A minibinder for the tail completion protein gp17

A phenylalanine on a target loop marks this site on the tail completion protein gp17 from Prevotellamassilia timonensis. Around it are strands bearing tyrosines and charged side chains, and loops rich in aspartate. The binder is helical, has 89 residues, and meets the site with helices 1 and 3. Nothing here has been measured: every structure and outcome is a computed prediction.

Target: MDNDTPQSVISAGQAVYEVLSEALAHSVTKVFPVVTDEAVLPYVCYHREALEATPTKARHSADTAVVQVDIYAATYGQSVTLAEAVRQALDWRTITTSTGLVVRSCYLTDAKEDWQDDAYIQTLTFKLSC

Starting binder: NRKERAFLRFVKRHIRLGIRFAKQVIELANEEDEELKEELESLIEELEELKEKIQSIKEFKKYLSRLRSIQKDINEVEDELIRRMAESQ

Mutations are always in the binder, and each trial is built on and compared with the current lead, initially the starting design.

Trial 1. Once Arg13 goes to Val and Gln24 to His, the binder is predicted to grip far more loosely, with no reliable placement. Both sit in helix 1, where Arg13 forms a salt bridge with target Asp70 and Gln24 hydrogen-bonds to the backbone of target Leu51. Valine cannot pair with an acid, though either mutation could be responsible.

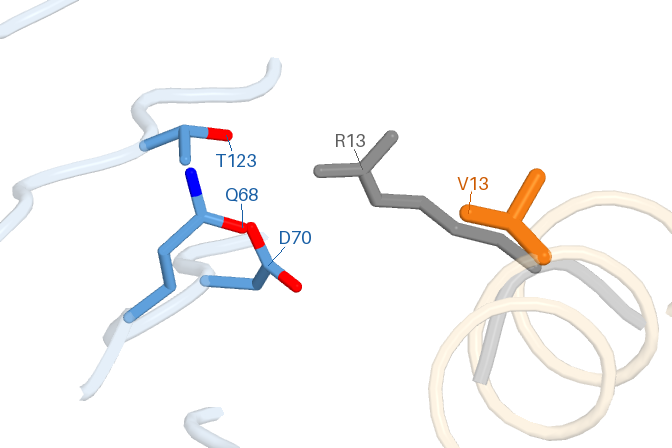
Arg13 to Val, overlaid on the earlier pose near Gln68 and Asp70, with the old side chain gray, the new one orange and target residues blue. The close-ups each come from a single predicted structure, whose polar contacts are dashed; the text follows the consensus of the predictions, so the two can differ.

Trial 2. With Phe7 to Gln and Leu17 to Ala, modelled association is much poorer and the arrangement uncertain. Phe7 lies among target Pro33, Val35, Ala39 and Tyr43, and Leu17 against target His47. Both mutations remove nonpolar surface from helix 1, a plausible cost.

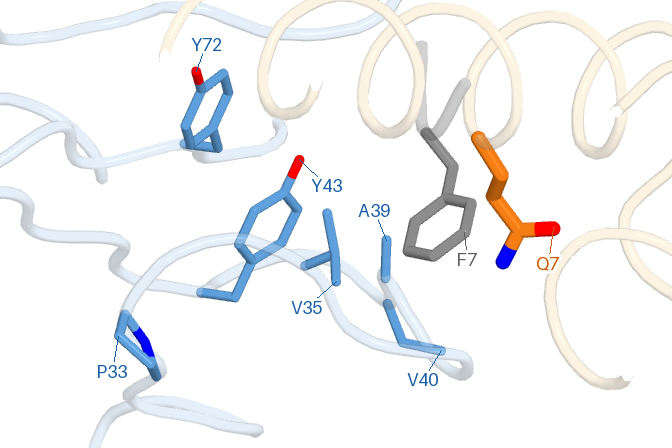
Phe7 to Gln beside target Pro33, Val35, Ala39 and Tyr43.

Trial 3. The complex carrying Leu17 to Phe, Leu67 to Phe and Glu78 to Asp is predicted to be far weaker, with no dependable structure. The leucines meet target His47 and Phe32 respectively, where rings may crowd. On helix 3, the shorter aspartate may miss Glu78's partner, target Arg48.

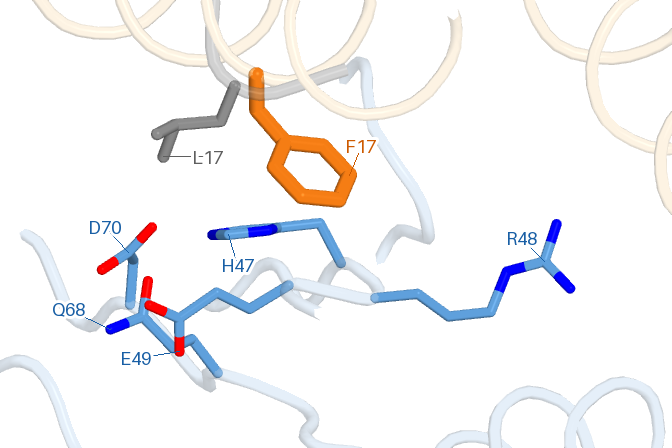
Leu17 to Phe, overlaid on the earlier pose near target His47, Gln68 and Asp70.

Trial 4. Changing Phe10 to Met and Leu17 to Lys tightens the predicted grip, and both are carried forward. Met10 keeps target Tyr43 and Tyr72 but gives up Pro33 and Cys45. Lys17 still lies along target His47, while its amine adds a hydrogen bond to Gln68 and a salt bridge with Asp70. Binder Arg13 also gains a hydrogen bond to target Tyr72. Lysine seems suited to this polar patch, but its share of the gain is unknown.

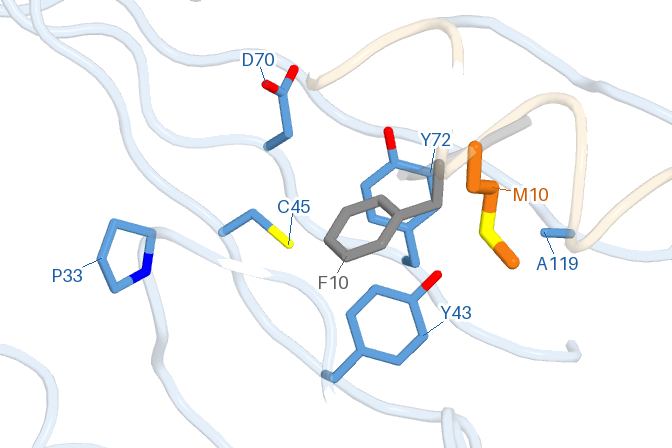
Phe10 to Met among target Pro33, Tyr43, Cys45 and Tyr72.

Trial 5. The variant with Ala6 to Asp, Met10 to Gln and Ile82 to Val is expected to associate far less readily, and cannot be placed with confidence. Ala6 touches target Asp117, so an acid there invites repulsion. Glutamine brings polarity to Met10's seat on the target tyrosines, and valine shortens Ile82's reach toward target Val9 and Leu51.

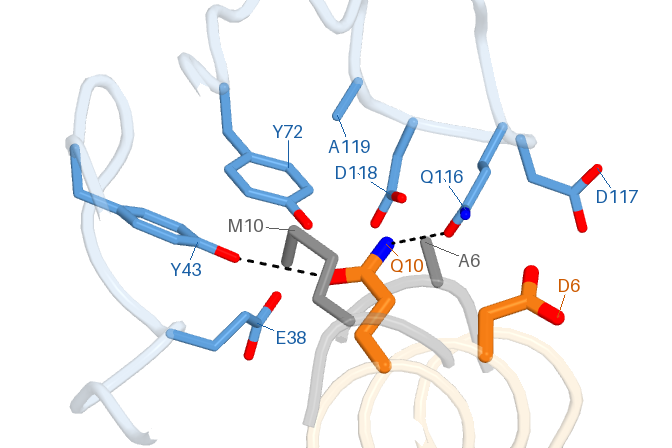
Met10 to Gln and Ala6 to Asp near target Tyr43, Tyr72 and Asp117.

Trial 6. Met10 to Phe, Gln24 to Arg and Asp79 to Glu give a much weaker predicted complex. Phe10 recovers its original contacts, but Arg24 loses the backbone bond to target Leu51 and only grazes Ala50. Glu79 stays against target Ile10 without the salt bridge to Arg48. Binder Asn75 picks up a hydrogen bond to that arginine, while Ile82 leaves target Val9. The lost polar pairings are likely culprits.

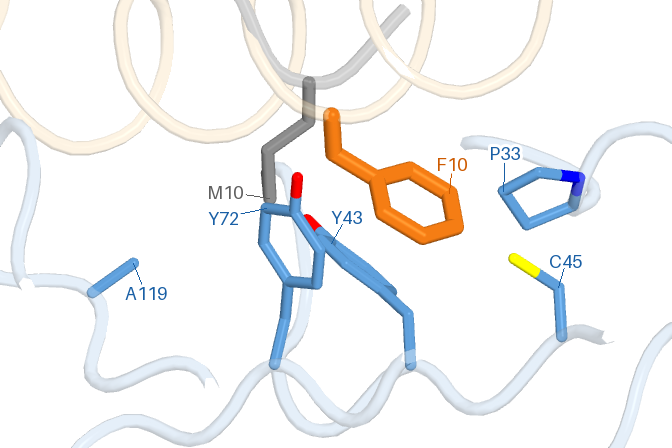
Met10 to Phe among target Pro33, Tyr43, Cys45 and Tyr72.

Trial 7. Once Arg5 becomes Gln, Arg13 becomes Lys and Phe21 becomes Arg, the computed grip is far looser and the docking unresolved. Gln5 lacks the charge to pair with target Asp117, and Lys13 may not reproduce arginine's links to target Asp70 and Tyr72. Phe21 covers the target strand from Arg48 to Leu51, where a positive charge may be unwelcome.

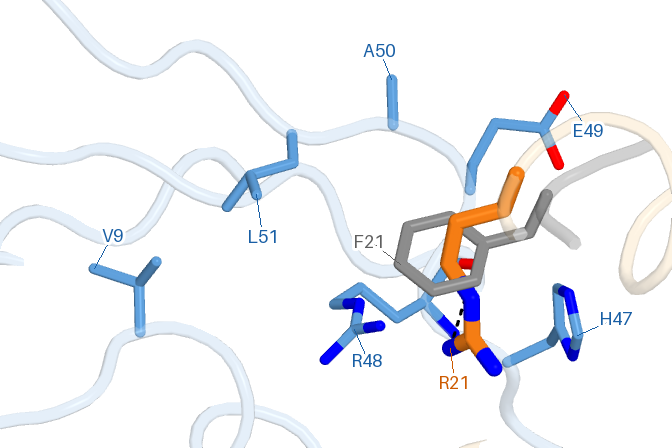
Phe21 to Arg along target Arg48, Glu49, Ala50 and Leu51.

Trial 8. With Ala6 to Leu, Phe60 to Tyr and Ser88 to Ala, predicted association drops sharply and no convincing complex emerges. Ala6 touches target Asp117, Phe60 on helix 3 rests against target Asp37, and Ser88 has no lasting partner. These contacts do not explain so large a loss.

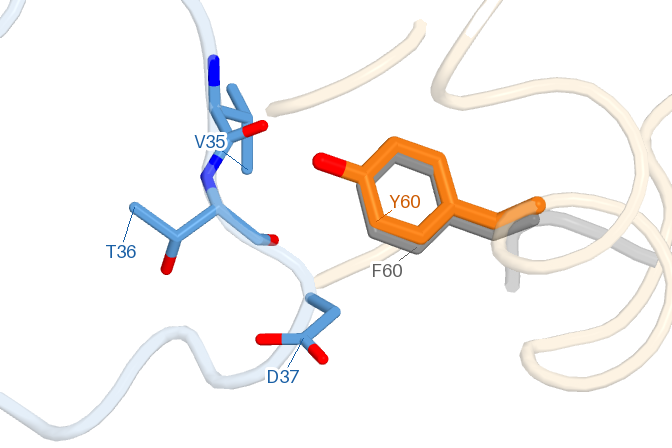
Phe60 to Tyr, overlaid on the earlier pose beside target Val35, Thr36 and Asp37.

Trial 9. The complex with Arg13 to Phe, Gln24 to Leu and Ala86 to Tyr is predicted to bind far less tightly, its geometry left uncertain. Ala86 has no stable target contact to lose. The other two mutations remove the polar groups that engage target Asp70, Tyr72 and the Leu51 backbone, which probably matters more.

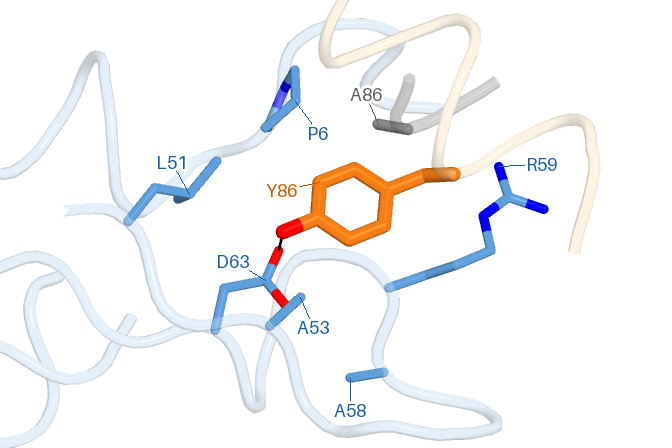
Ala86 to Tyr near target Pro6, Leu51 and Arg59.

Trial 10. Once Arg2, Arg20 and Leu64 all become Lys, the binder is predicted to grip more tightly, and this becomes the current lead. Arg2 only brushes the target's acidic loop, whereas Lys2 forms a salt bridge with Asp118. Lys20 keeps the bridge to target Glu49, and Lys64 touches target Asp37 more lightly than leucine does. Binder Lys17 switches from target Asp70 to Glu49, and Arg13 loses its bond to target Tyr72. Better charge pairing may contribute, but no single mutation can be credited.

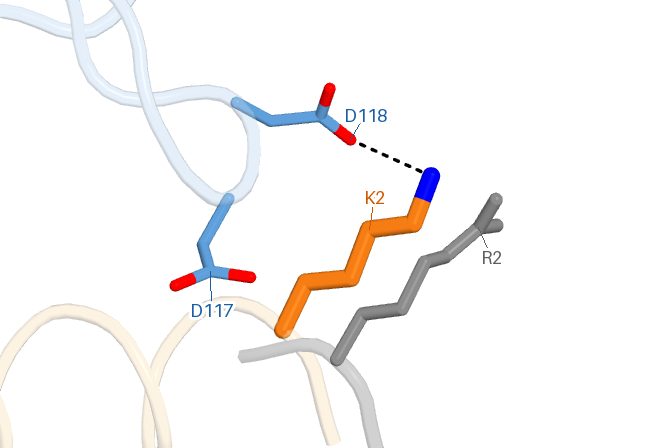
Arg2 to Lys beside target Asp117 and Asp118.

Trial 11. The variant with Glu48 to Lys and Ala86 to Lys is modelled as associating far less readily, without a trustworthy placement. Binder Glu48, in helix 2, has no regular target contact, and Ala86 touches target Pro6. The charge reversal might disturb the binder itself, but the contacts leave the cause open.

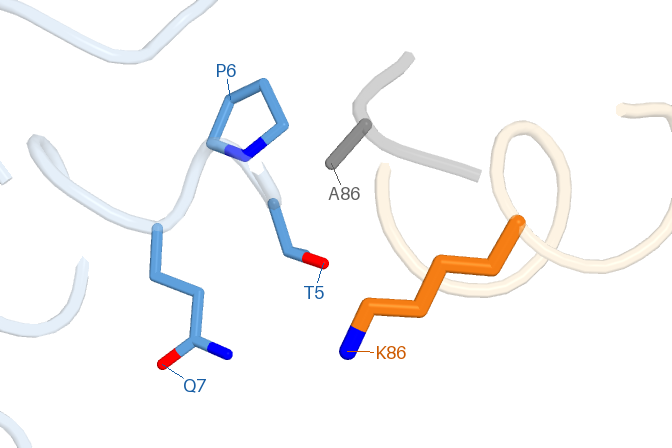
Ala86 to Lys, overlaid on the earlier pose near target Thr5, Pro6 and Gln7.

Trial 12. With Phe7 to Tyr and Lys64 to Val, the predicted complex is about as tight as the current lead, which stays. Tyr7 keeps target Ala39, adds Glu38 and Tyr43, and hydrogen-bonds to the Thr36 backbone. Val64 and binder Phe60 settle against target Thr36, and binder Arg68 bonds to the target's Val35 backbone. These extra contacts bring no clear gain.

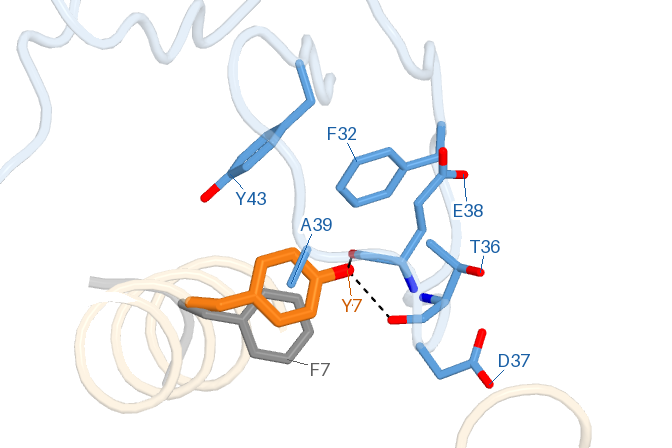
Phe7 to Tyr beside target Thr36, Glu38, Ala39 and Tyr43.

Trial 13. Once Ala6 becomes Leu, Arg13 becomes Tyr and His14 becomes Leu, the expected grip is far looser, with no credible docking. Ala6 only skims the target around Gln116, as His14 does from Cys45 to His47. The clearest casualty is Arg13's salt bridge with target Asp70, which tyrosine cannot supply.

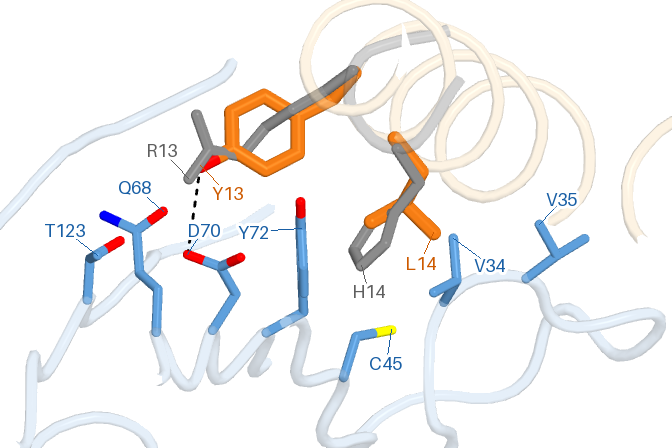
Arg13 to Tyr and His14 to Leu near target Cys45, Asp70 and Tyr72.

Trial 14. With Ala6 to Leu, Leu28 to Glu and Arg68 to Glu, predicted association is much poorer, and the binder moves on the target. Leu6 reaches target Leu41 and Ala119, and Glu28 keeps target Leu51 while bonding to His60. Glu68, however, loses arginine's salt bridge with target Asp37 and may be repelled. Helix 1 gains contacts around target Phe32, but binder Lys2, Met10 and Lys20 lose target Asp118, Cys45 and Glu49 respectively.

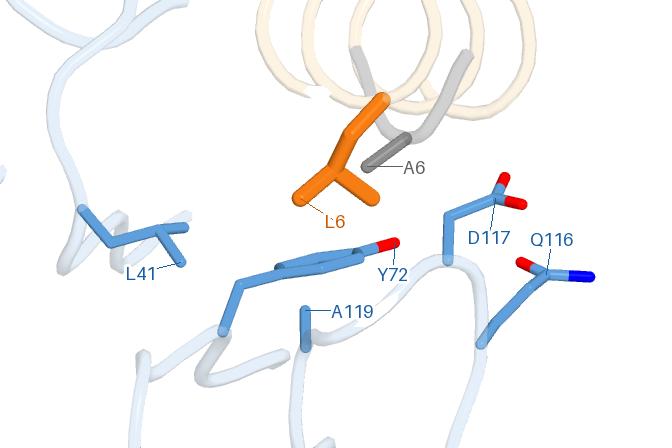
Ala6 to Leu near target Leu41, Gln116 and Ala119.

Trial 15. Arg13 to Met, Lys20 to Arg and Gln24 to Trp yield a far weaker modelled complex, with the binder displaced. The salt bridges from positions 13 and 20 to target Asp70 and Glu49 disappear. Trp24 touches target Ala50 but makes no bond to the Leu51 backbone. Binder Lys17 returns from Glu49 to Asp70, while Arg5 and Phe21 lose target Asp117 and Leu51. Helix 1 seems to depend on these polar links for its alignment.

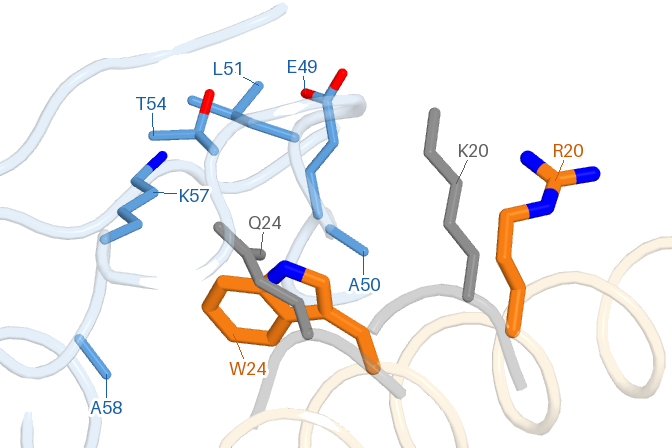
Gln24 to Trp and Lys20 to Arg along target Glu49, Ala50 and Leu51.

Trial 16. Once Ala6 becomes Leu, Ile57 becomes Met and Ala86 becomes Lys, the predicted grip tightens, and all are kept. Leu6 fills out against target Tyr72 and Gln116, Met57 just reaches target Asp37, and Lys86 trades target Pro6 for Ala62. Binder Ser88 now meets target Arg59, while Lys2 eases away from Asp118. Leu6 and Lys86 both appear in earlier failures, so their value apparently depends on the accompanying mutations.

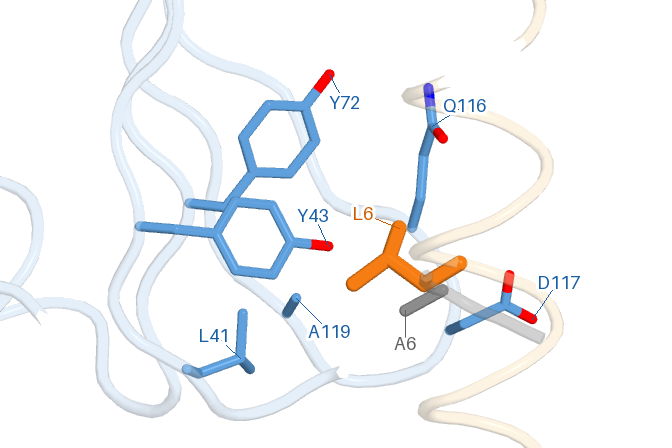
Ala6 to Leu beside target Tyr43, Tyr72 and Gln116.

Trial 17. The variant with Met85 to Glu and Ser88 to Ala is predicted to associate far less readily, with no settled arrangement. At the end of helix 3, Met85 lies against target His60 and Ala62, and Ser88 against Arg59. Putting a charge into methionine's nonpolar contact could be costly, though the serine change may also count.

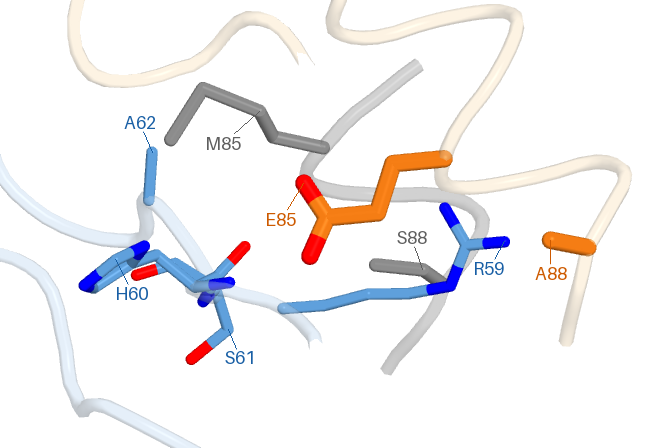
Met85 to Glu and Ser88 to Ala, overlaid on the earlier pose near target Arg59, His60 and Ala62.

Trial 18. The complex with Phe7 to Leu, Val25 to Ile and Glu32 to Gln is computed to bind far less tightly, in an altered orientation. Leu7 keeps target Ala39 but loses Phe32 and Tyr43. Binder Gln32, in a loop, forfeits the salt bridge with target Arg59, and position 25 stays clear of the target. Binder Arg13 and Lys17 gain polar contacts, but Leu6 leaves target Tyr72 and Gln116, and Met10 leaves target Phe32. Losing the ring may loosen this whole cluster.

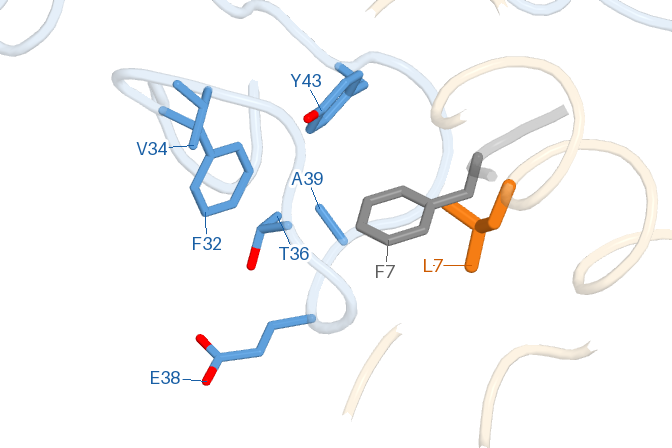
Phe7 to Leu near target Phe32, Ala39 and Tyr43.

The best design is that of trial 16, which combines the mutations of trials 4, 10 and 16. It is predicted to bind far better than the starting design, through a confidently modelled interface.

Final binder: NKKERLFLRMVKRHIRKGIKFAKQVIELANEEDEELKEELESLIEELEELKEKIQSMKEFKKYKSRLRSIQKDINEVEDELIRRMKESQ

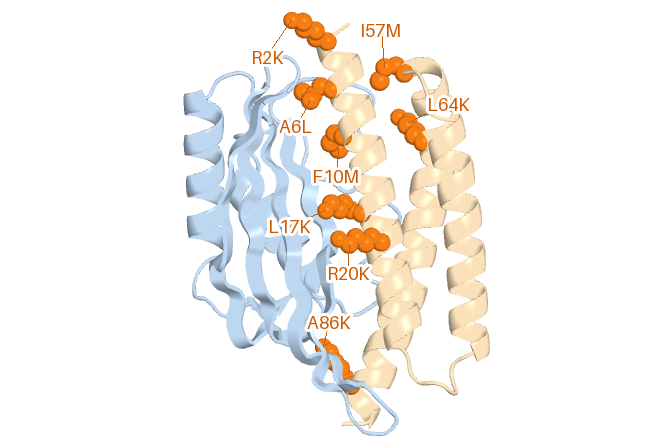
The final complex, with the target pale blue, the binder pale orange and side chains that differ from the start as orange spheres.

Since mutations always come in groups, preferences at single positions are inferences. The predictions favor a nonpolar cluster on helix 1, with Leu6, an aromatic residue at 7 and Met10 covering target Phe32, Tyr43 and Tyr72. Further along, binder Phe21, Leu28 and Ile82 surround target Leu51, and Met85 rests on target His60 and Ala62.

Around these patches they favor complementary charge: binder Lys2, Arg5 and Arg9 toward target Asp117 and Asp118, Arg13 toward Asp70, Lys17 and Lys20 toward Glu49, Glu78 and Asp79 toward Arg48, and Glu32 toward Arg59. Binder Gln24 supplies a hydrogen bond to the target's Leu51 backbone.

The predictions disfavor replacing binder Arg13 or Gln24, since every variant that does so fares far worse. They also argue against shrinking the ring at 7, putting polar side chains at 10, 21 or 85, and facing the target's acidic loops with acids.